Researcher: The target is a bacterial glycerol dehydrogenase, possibly just one domain of it: MAFGTLTQLVLENAPVEEIETVAALSHAVGLPITLAQLDIKEDVPAKMRIVAEAACAEGETIHNMPGGATPDQVYAALLVADQYGQRFLQEWE

The starting minibinder is: SVKELYEFAFKILRELAKKKGKKKGVPEEEIEEFLEQLAEAFEEMFGDKIEKDEKISPSEFLKDFSPFFAKLRADLLALIKRWKKLKANQ

Predicted complex (target, then binder):
Amino acid sequence: MAFGTLTQLVLENAPVEEIETVAALSHAVGLPITLAQLDIKEDVPAKMRIVAEAACAEGETIHNMPGGATPDQVYAALLVADQYGQRFLQEWE
Amino acid sequence: SVKELYEFAFKILRELAKKKGKKKGVPEEEIEEFLEQLAEAFEEMFGDKIEKDEKISPSEFLKDFSPFFAKLRADLLALIKRWKKLKANQ
């Protein structure tokens, strides 16, 4: 729910307030909101490329957007979602 | 239920705000006053919706609830800033 939901909101161009609200709620109940919290600390670009390709191949909820999402779009969204999570932790720790 | 969802979200954000205020050195009495004001805002914004208890999608909930979180964040940061200023003058 947590990190995947952040990524989905980024893909949907959700308002920053909504992204920050999900980050806050997820963090408060102990769910990971950053890649580091998911124990992804090395080779982030390569690993996120793999994740992005897999997400686009499986026809998951990521394809709920008009016209679907490309691997490049998913890759960027994963990195942006991670930045929102990191900034939340900097502010709220 | 809608009531359970809104109250759960409020409860966990309330605890998050309390922890943040304590960590930043805000006195407990000031934190409790802030939390009382936050509870009043929560009831004002969501009391009618909770009473109706109509079903809501996760997306609709998020759009409805996020302005409350934005208010909580802004007010908490203002409280912390005021208290840091008082400590710096002592």

Modeller: Nothing here is measured; the structures and all effects on binding are computed predictions.

Researcher: How is predicted binding affected by Leu62Gln in the binder?

Modeller: Very negatively. Leu62, on the binder's third helix, lies against the target's Leu9, Glu18, Thr21 and Val22. With glutamine there, no reliable complex emerges. The patch is partly hydrophobic, so the likely cost is burying a polar amide where leucine could shed water easily.

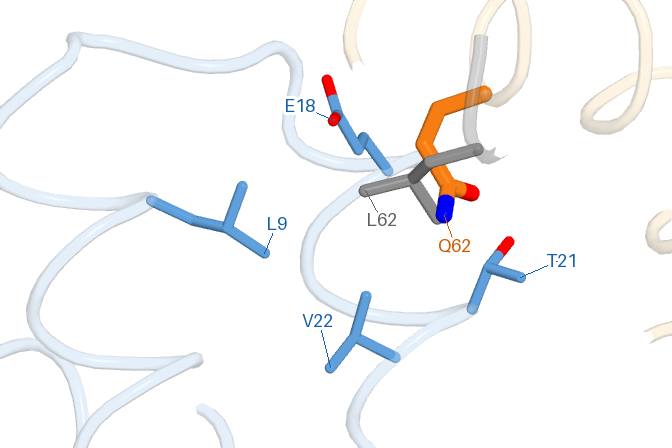
Leu62Gln beside target Leu9, Glu18, Thr21 and Val22, with the old side chain gray, the new one orange and the target's residues blue. Here and below, any dashes link polar atoms that lie close in one sampled model; only those that persist from model to model count as bonds in the text.

Researcher: Describe the predicted binding consequence of Ser66Tyr or two.

Modeller: Steep decline. Binder Ser66, a turn further along that helix, sits against the target's Glu17 and Glu18. The tyrosine variant has no dependable placement, probably because a large ring cannot fit where the helices approach closely.

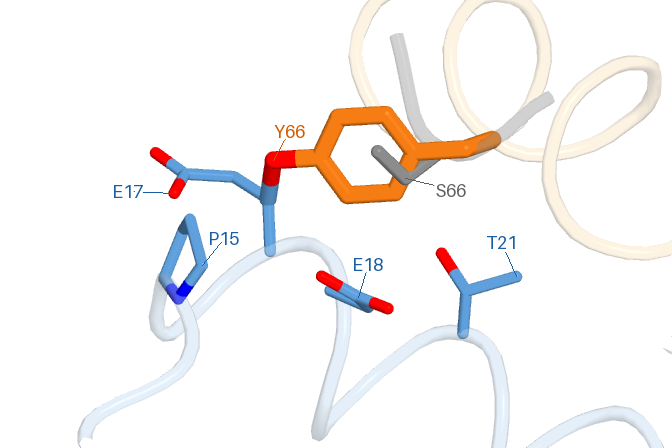
Ser66Tyr with target Pro15, Glu17, Glu18 and Thr21.

Researcher: True or false: Leu62Ile/Ser66Ala is predicted to outperform the starting design.

Modeller: True, and it becomes the reference, the design that new replacements are made on and compared with. Binder Ile62 keeps target Glu18 and Val22 but gives up Leu9 and Thr21, while Ala66 meets Glu17 and Glu18 as serine did. Alanine is small and favors helices, which may help, but the credit cannot be divided between the replacements.

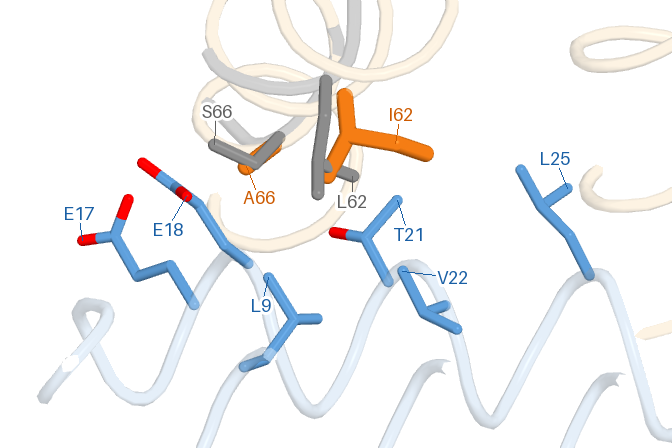
Leu62Ile/Ser66Ala with target Leu9, Glu17, Glu18, Thr21, Val22 and Leu25.

Researcher: Is Lys20Asn/Phe69Met/Leu72Trp expected to be a stronger binder?

Modeller: No, it is expected to be far weaker, and its position on the target becomes uncertain. All three original residues meet target Trp92, though binder Leu72 only grazes it. Lys20, on the binder's first helix, also hydrogen-bonds to the backbone of target Glu91, and Phe69 covers target Glu20 and Ala24. Shortening the lysine, losing the phenyl ring or adding tryptophan's bulk could each disturb this cluster.

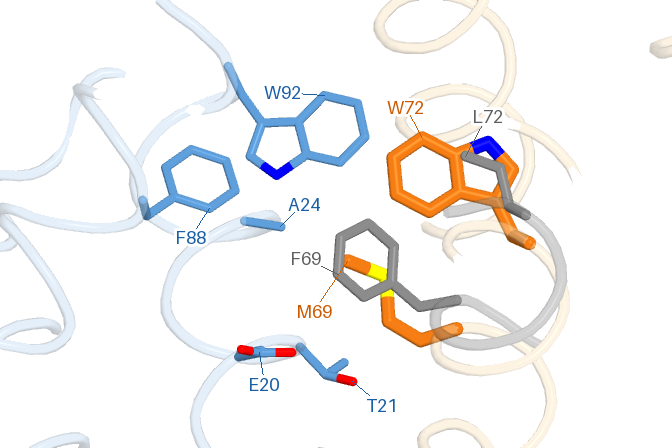
Phe69Met and Leu72Trp with target Glu20, Thr21, Ala24, Phe88 and Trp92.

Researcher: Quick question: does Ala66Gly/Arg73Tyr improve predicted binding?

Modeller: No, it is predicted to bind much worse, with no convincing arrangement. Binder Arg73 forms a salt bridge with target Glu91 and rests against Trp92; tyrosine cannot supply that charge. Glycine removes the methyl group facing target Glu17 and Glu18 and tends to loosen helices. Either could be responsible.

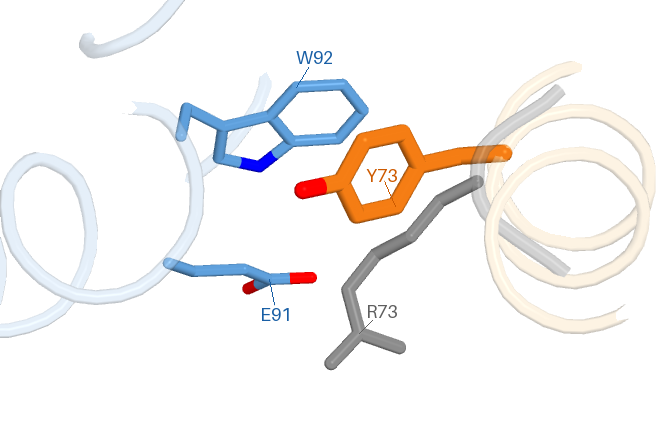
Arg73Tyr laid onto the earlier design's pose, with target Glu91 and Trp92.

Researcher: What does Ile62Phe do to modelled binding?

Modeller: It lowers it. The phenylalanine keeps target Glu18 and Val22 and also reaches Leu25, but binder Ala66 loses touch with Glu18. The ring may prop the helices apart, so reaching further need not mean fitting better.

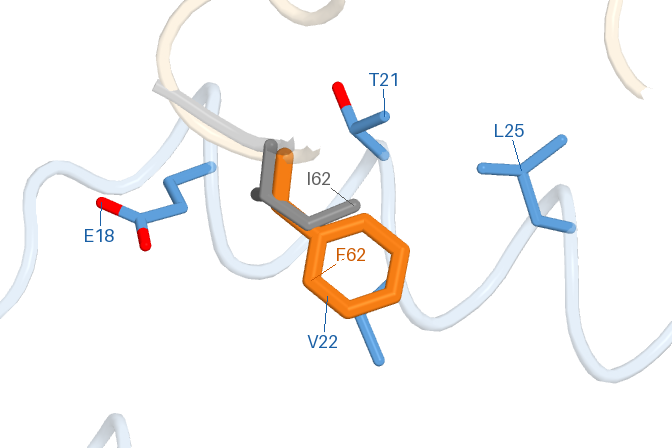
Ile62Phe with target Glu18, Thr21, Val22 and Leu25.

Researcher: Sum up the predicted effect of Leu72Pro/Arg73Ile.

Modeller: A sharp decline, with no trustworthy complex. Binder Leu72 hardly meets target Trp92, but a proline there would probably kink the third helix. Isoleucine, meanwhile, cannot reproduce Arg73's salt bridge to target Glu91. The trial doesn't separate those costs.

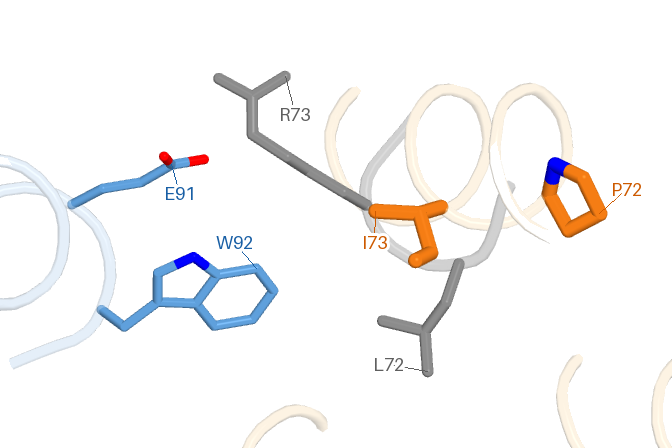
Arg73Ile and Leu72Pro laid onto the earlier design's pose, with target Glu91 and Trp92.

Researcher: True or false: Lys20Ala/Ala66Phe would beat the reference in predicted binding.

Modeller: False, it would fall far short, and it finds no clear place on the target. Alanine lacks the reach for binder Lys20's hydrogen bond to target Glu91 and its contact with Trp92. Phenylalanine puts a ring beside target Glu17 and Glu18, where tyrosine alone already fares badly, so crowding is a plausible contributor.

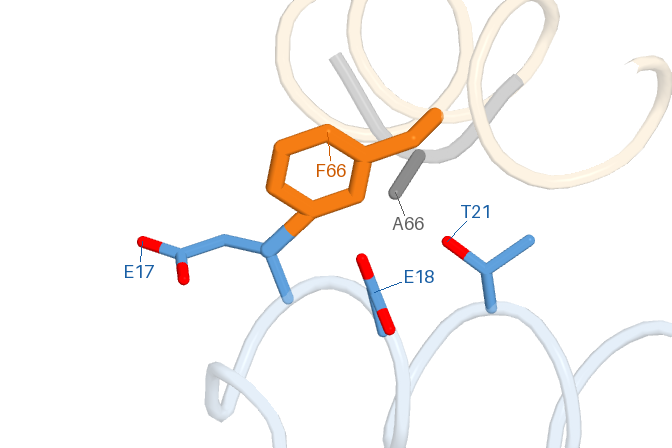
Ala66Phe with target Glu17, Glu18 and Thr21.

Researcher: Is Leu16Val/Phe65Val a stronger binder in the predictions?

Modeller: No, a much weaker one. Binder position 16 still touches target Trp92, and position 65 goes from brushing target Thr21 to resting against it, so the contacts don't explain the drop. Valine is smaller than either original residue and less suited to helices, which may undermine the binder's own packing.

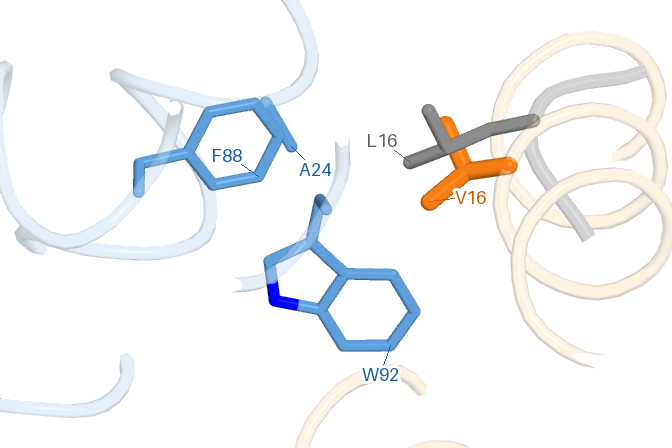
Leu16Val with target Ala24, Phe88 and Trp92.

Researcher: Does Ile12Trp/Leu16Trp make the modelled binding better?

Modeller: No, far worse. On the binder's first helix, Trp12 keeps target Ala28 but trades Leu25 for Ala24, while Trp16 stays against target Trp92 and hydrogen-bonds to its backbone. Binder Phe61, Ile62 and Arg73 gain target Leu25, Thr21 and a salt bridge to Glu20, respectively. However, binder Lys20 and Leu76 both lose Trp92, suggesting that the large rings shift the interface and displace useful packing.

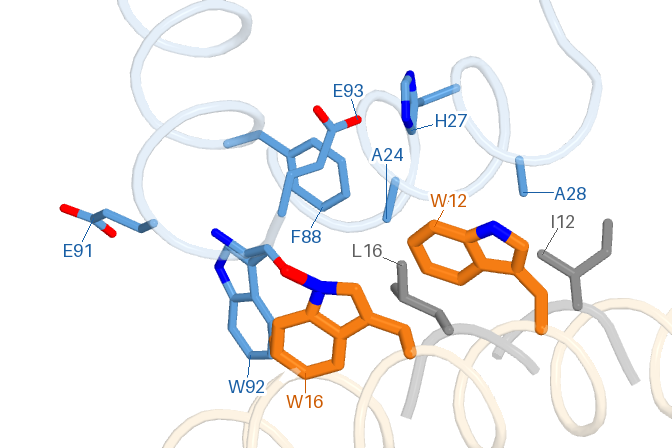
Ile12Trp/Leu16Trp with target Ala24, His27, Ala28, Phe88, Glu91, Trp92 and Glu93.

Researcher: How is predicted binding affected by Lys23Arg?

Modeller: Positively, and this variant is the new reference. Binder Lys23, on the first helix, lies against Glu93 at the end of the target chain. Arginine keeps that contact and adds a hydrogen bond to the backbone of target Trp92. Its longer reach and broad set of hydrogen-bond donors probably suit this acidic end.

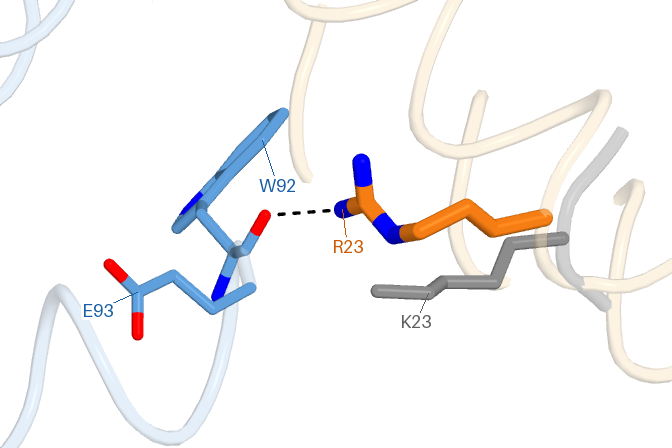
Lys23Arg with target Trp92 and Glu93.

Researcher: What is the expected consequence of Ala9Tyr for binding?

Modeller: Decline. Binder Ala9 only skims target Leu25, whereas tyrosine lies against both Leu25 and Val29, and binder Phe65 settles onto target Thr21. But binder Ile12 loses Leu25 and Val29, and Leu13 loses target Ala24. The ring seems to take over surface that its neighbors already cover well.

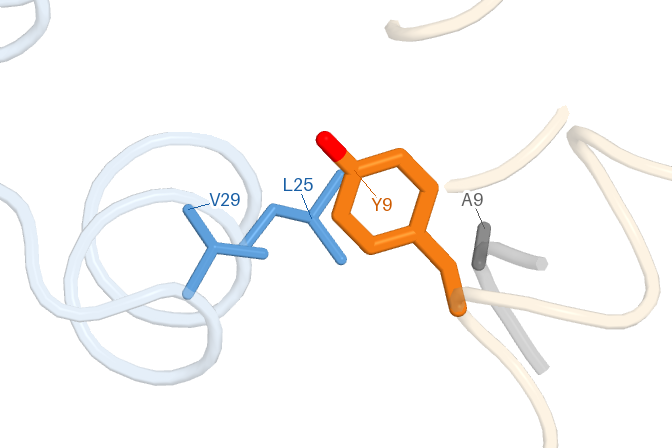
Ala9Tyr with target Leu25 and Val29.

Researcher: True or false: Phe65Met/Leu77Phe is predicted to outperform the reference.

Modeller: True, and both replacements are carried forward. Binder Met65 is as marginal against target Thr21 as phenylalanine was. Leu77 only just reaches target Glu91, but Phe77 lies against both Glu91 and Trp92. Binder Ala70 loses target Glu17, and Arg73 loses its packing against Glu91 while keeping the salt bridge. Aromatic cover for Trp92 is an appealing explanation, though Met65 may contribute too.

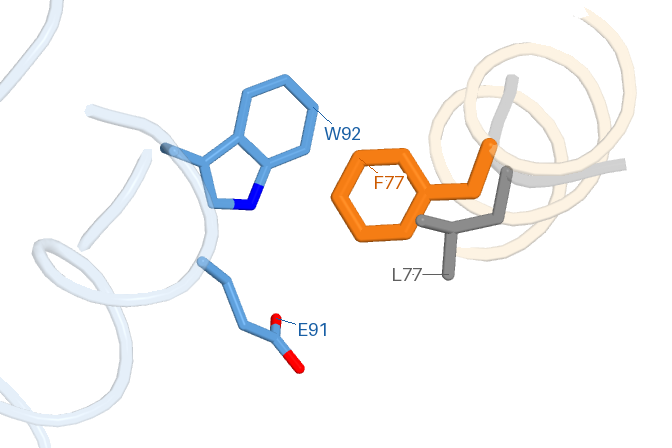
Leu77Phe with target Glu91 and Trp92.

Researcher: Is Lys20Tyr/Ile62Thr expected to bind more strongly?

Modeller: No, much more weakly. Binder Tyr20 preserves the hydrogen bond to target Glu91's backbone and lies against Glu91 and Trp92, but it lacks lysine's charge. Thr62 keeps target Glu18 and loses Val22, and binder Leu13 loses target Ala24. A polar residue at 62 is a reasonable suspect, given the glutamine result, but the tyrosine may share the blame.

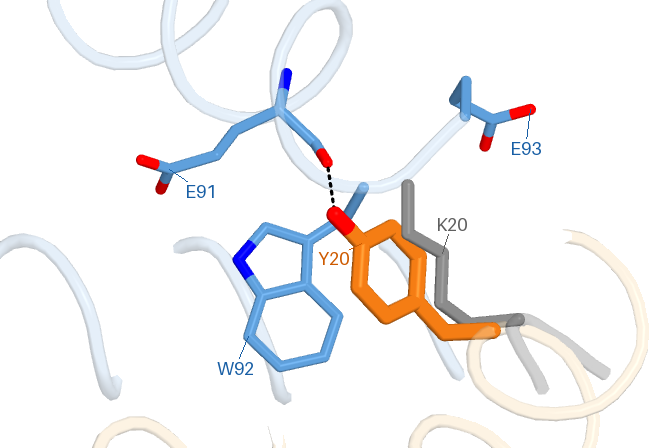
Lys20Tyr with target Glu91, Trp92 and Glu93.

Researcher: Quick question: does Phe8Lys/Ala17Val/Arg23Lys raise predicted binding?

Modeller: No, it falls a long way, and the complex becomes uncertain. Lysine puts a charge where binder Phe8 covers the hydrophobic target Val29. Valine adds branching where binder Ala17 lightly touches target Trp92. Reverting Arg23 undoes the gain that came with its hydrogen bond to Trp92, but earlier designs dock with lysine there, so the other replacements probably matter too.

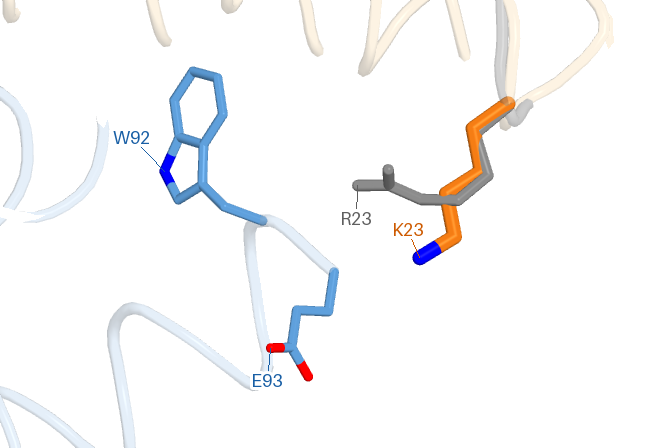
Arg23Lys laid onto the earlier design's pose, with target Trp92 and Glu93.

Researcher: How does Ile12Leu/Ala70Thr/Ala74Arg affect computed binding?

Modeller: Positively, so it takes over as the reference. Binder Leu12 covers target Leu25, Ala28 and Val29 just as isoleucine did. Thr70 makes a faint contact with target Glu17, and Arg74, like the alanine before it, has no lasting partner on the target. Binder Leu16 now reaches target Phe88 as well. Subtle repacking, or extra positive charge near an acidic surface, could help, but the contacts don't single out a cause.

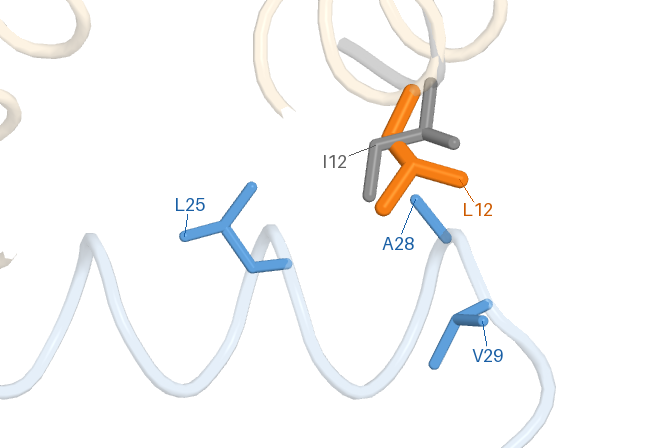
Ile12Leu with target Leu25, Ala28 and Val29.

Researcher: Briefly, what is the predicted consequence of Ala9Phe/Leu13Gln?

Modeller: A severe decline, with no credible docking. Both binder positions face target Leu25, Ala9 loosely and Leu13 closely. Phenylalanine may crowd its neighbors as tyrosine appears to, while glutamine brings a polar group onto a hydrophobic surface. Their shares are unknown.

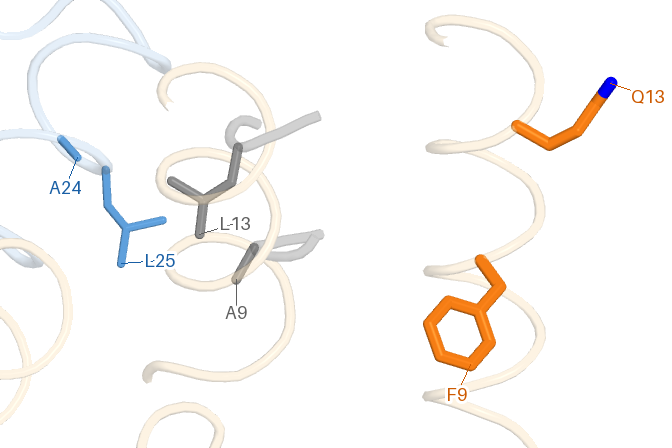
Ala9Phe/Leu13Gln laid onto the earlier design's pose, with target Ala24 and Leu25.

Researcher: True or false: Lys11Ala/Arg73Lys would outperform the reference in the predictions.

Modeller: False, the two would roughly tie, so the reference stays. Binder position 11 makes no persistent target contact with either residue. Lys73 retains arginine's salt bridge to target Glu91 and its contact with Trp92, and adds a salt bridge to Glu20 without evident benefit. Either long, positive side chain seems to serve here.

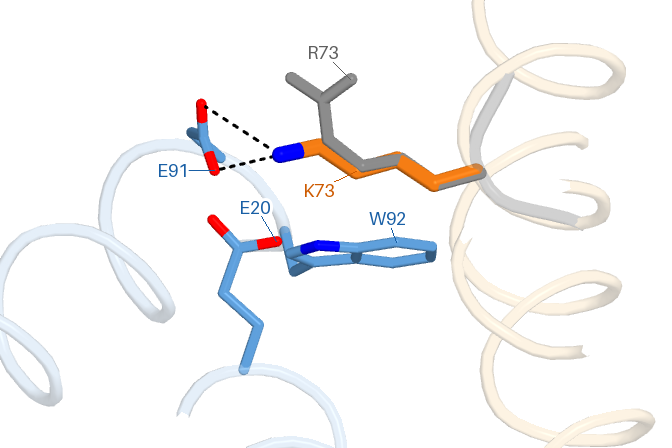
Arg73Lys with target Glu20, Glu91 and Trp92.

Researcher: Is Leu12Phe/Met65Asn predicted to be a stronger binder?

Modeller: No, a far weaker one, with no well-defined complex. Binder Leu12 fits against target Leu25, Ala28 and Val29, where a ring may be too bulky, as the earlier tryptophan pair also hints. Met65 scarcely meets target Thr21, but a polar asparagine with little liking for helices could destabilize the binder. Neither replacement is tested alone.

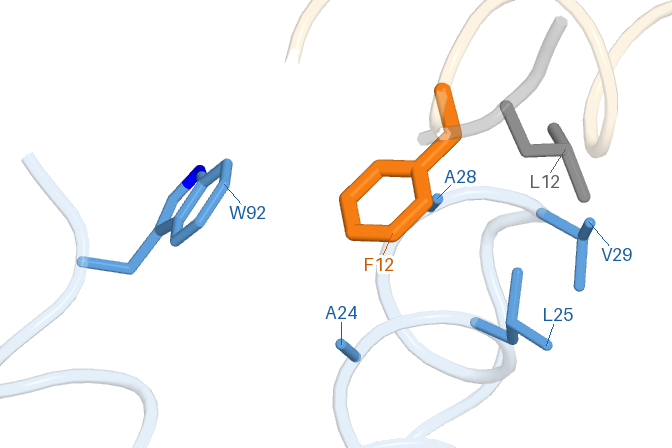
Leu12Phe with target Ala24, Leu25, Ala28, Val29 and Trp92.

Researcher: Which design comes out best overall?

Modeller: The one carrying Ile12Leu/Lys23Arg/Leu62Ile/Phe65Met/Ser66Ala/Ala70Thr/Ala74Arg/Leu77Phe. It is predicted to bind far better than the start, with a confidently modelled interface. Its sequence is: SVKELYEFAFKLLRELAKKKGKRKGVPEEEIEEFLEQLAEAFEEMFGDKIEKDEKISPSEFIKDMAPFFTKLRRDLFALIKRWKKLKANQ

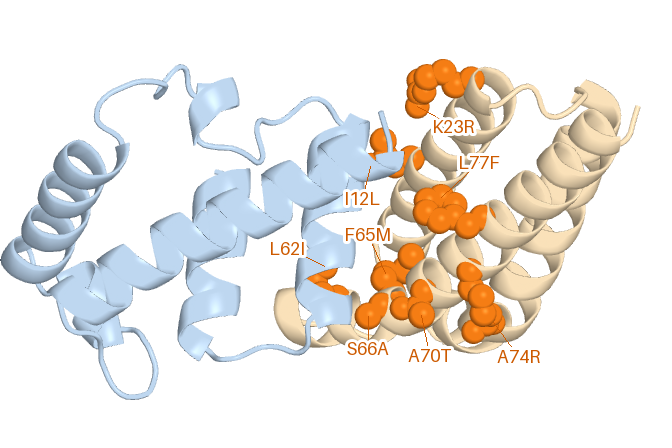
The whole final complex, with the target pale blue, the binder pale orange and the side chains that differ from the start as orange spheres.

Researcher: What does this target want from a binder?

Modeller: The predictions favor two helices that cover the target's helix from Glu17 to Val29 and surround Trp92. Along the hydrophobic stretch, binder Phe8, Leu12 and Leu13 cover target Leu25, Ala28 and Val29. Binder position 62 does best with a medium aliphatic side chain against target Val22, and position 66 with a small one, such as alanine, against Glu17 and Glu18. Binder Leu16, Phe69, Leu76 and Phe77 give target Trp92 hydrophobic neighbors.

Around that core, the favored design has long, positive side chains. Binder Lys63 pairs with target Glu18, and arginine or lysine at 73 with Glu91. Binder Lys20 and Arg23 hydrogen-bond to the backbone of target Glu91 and Trp92, with arginine preferred at 23.

The clearest things to avoid are aromatic rings at binder positions 9, 62 and 66, and a polar residue like glutamine at 62. Combined replacements also warn, less directly, against rings at 12, polar residues at 8, 13 and 65, proline or glycine in the third helix, and losing the charge at 20 or 73. In these predictions, a new contact is seldom worth having if it displaces the packing of its neighbors.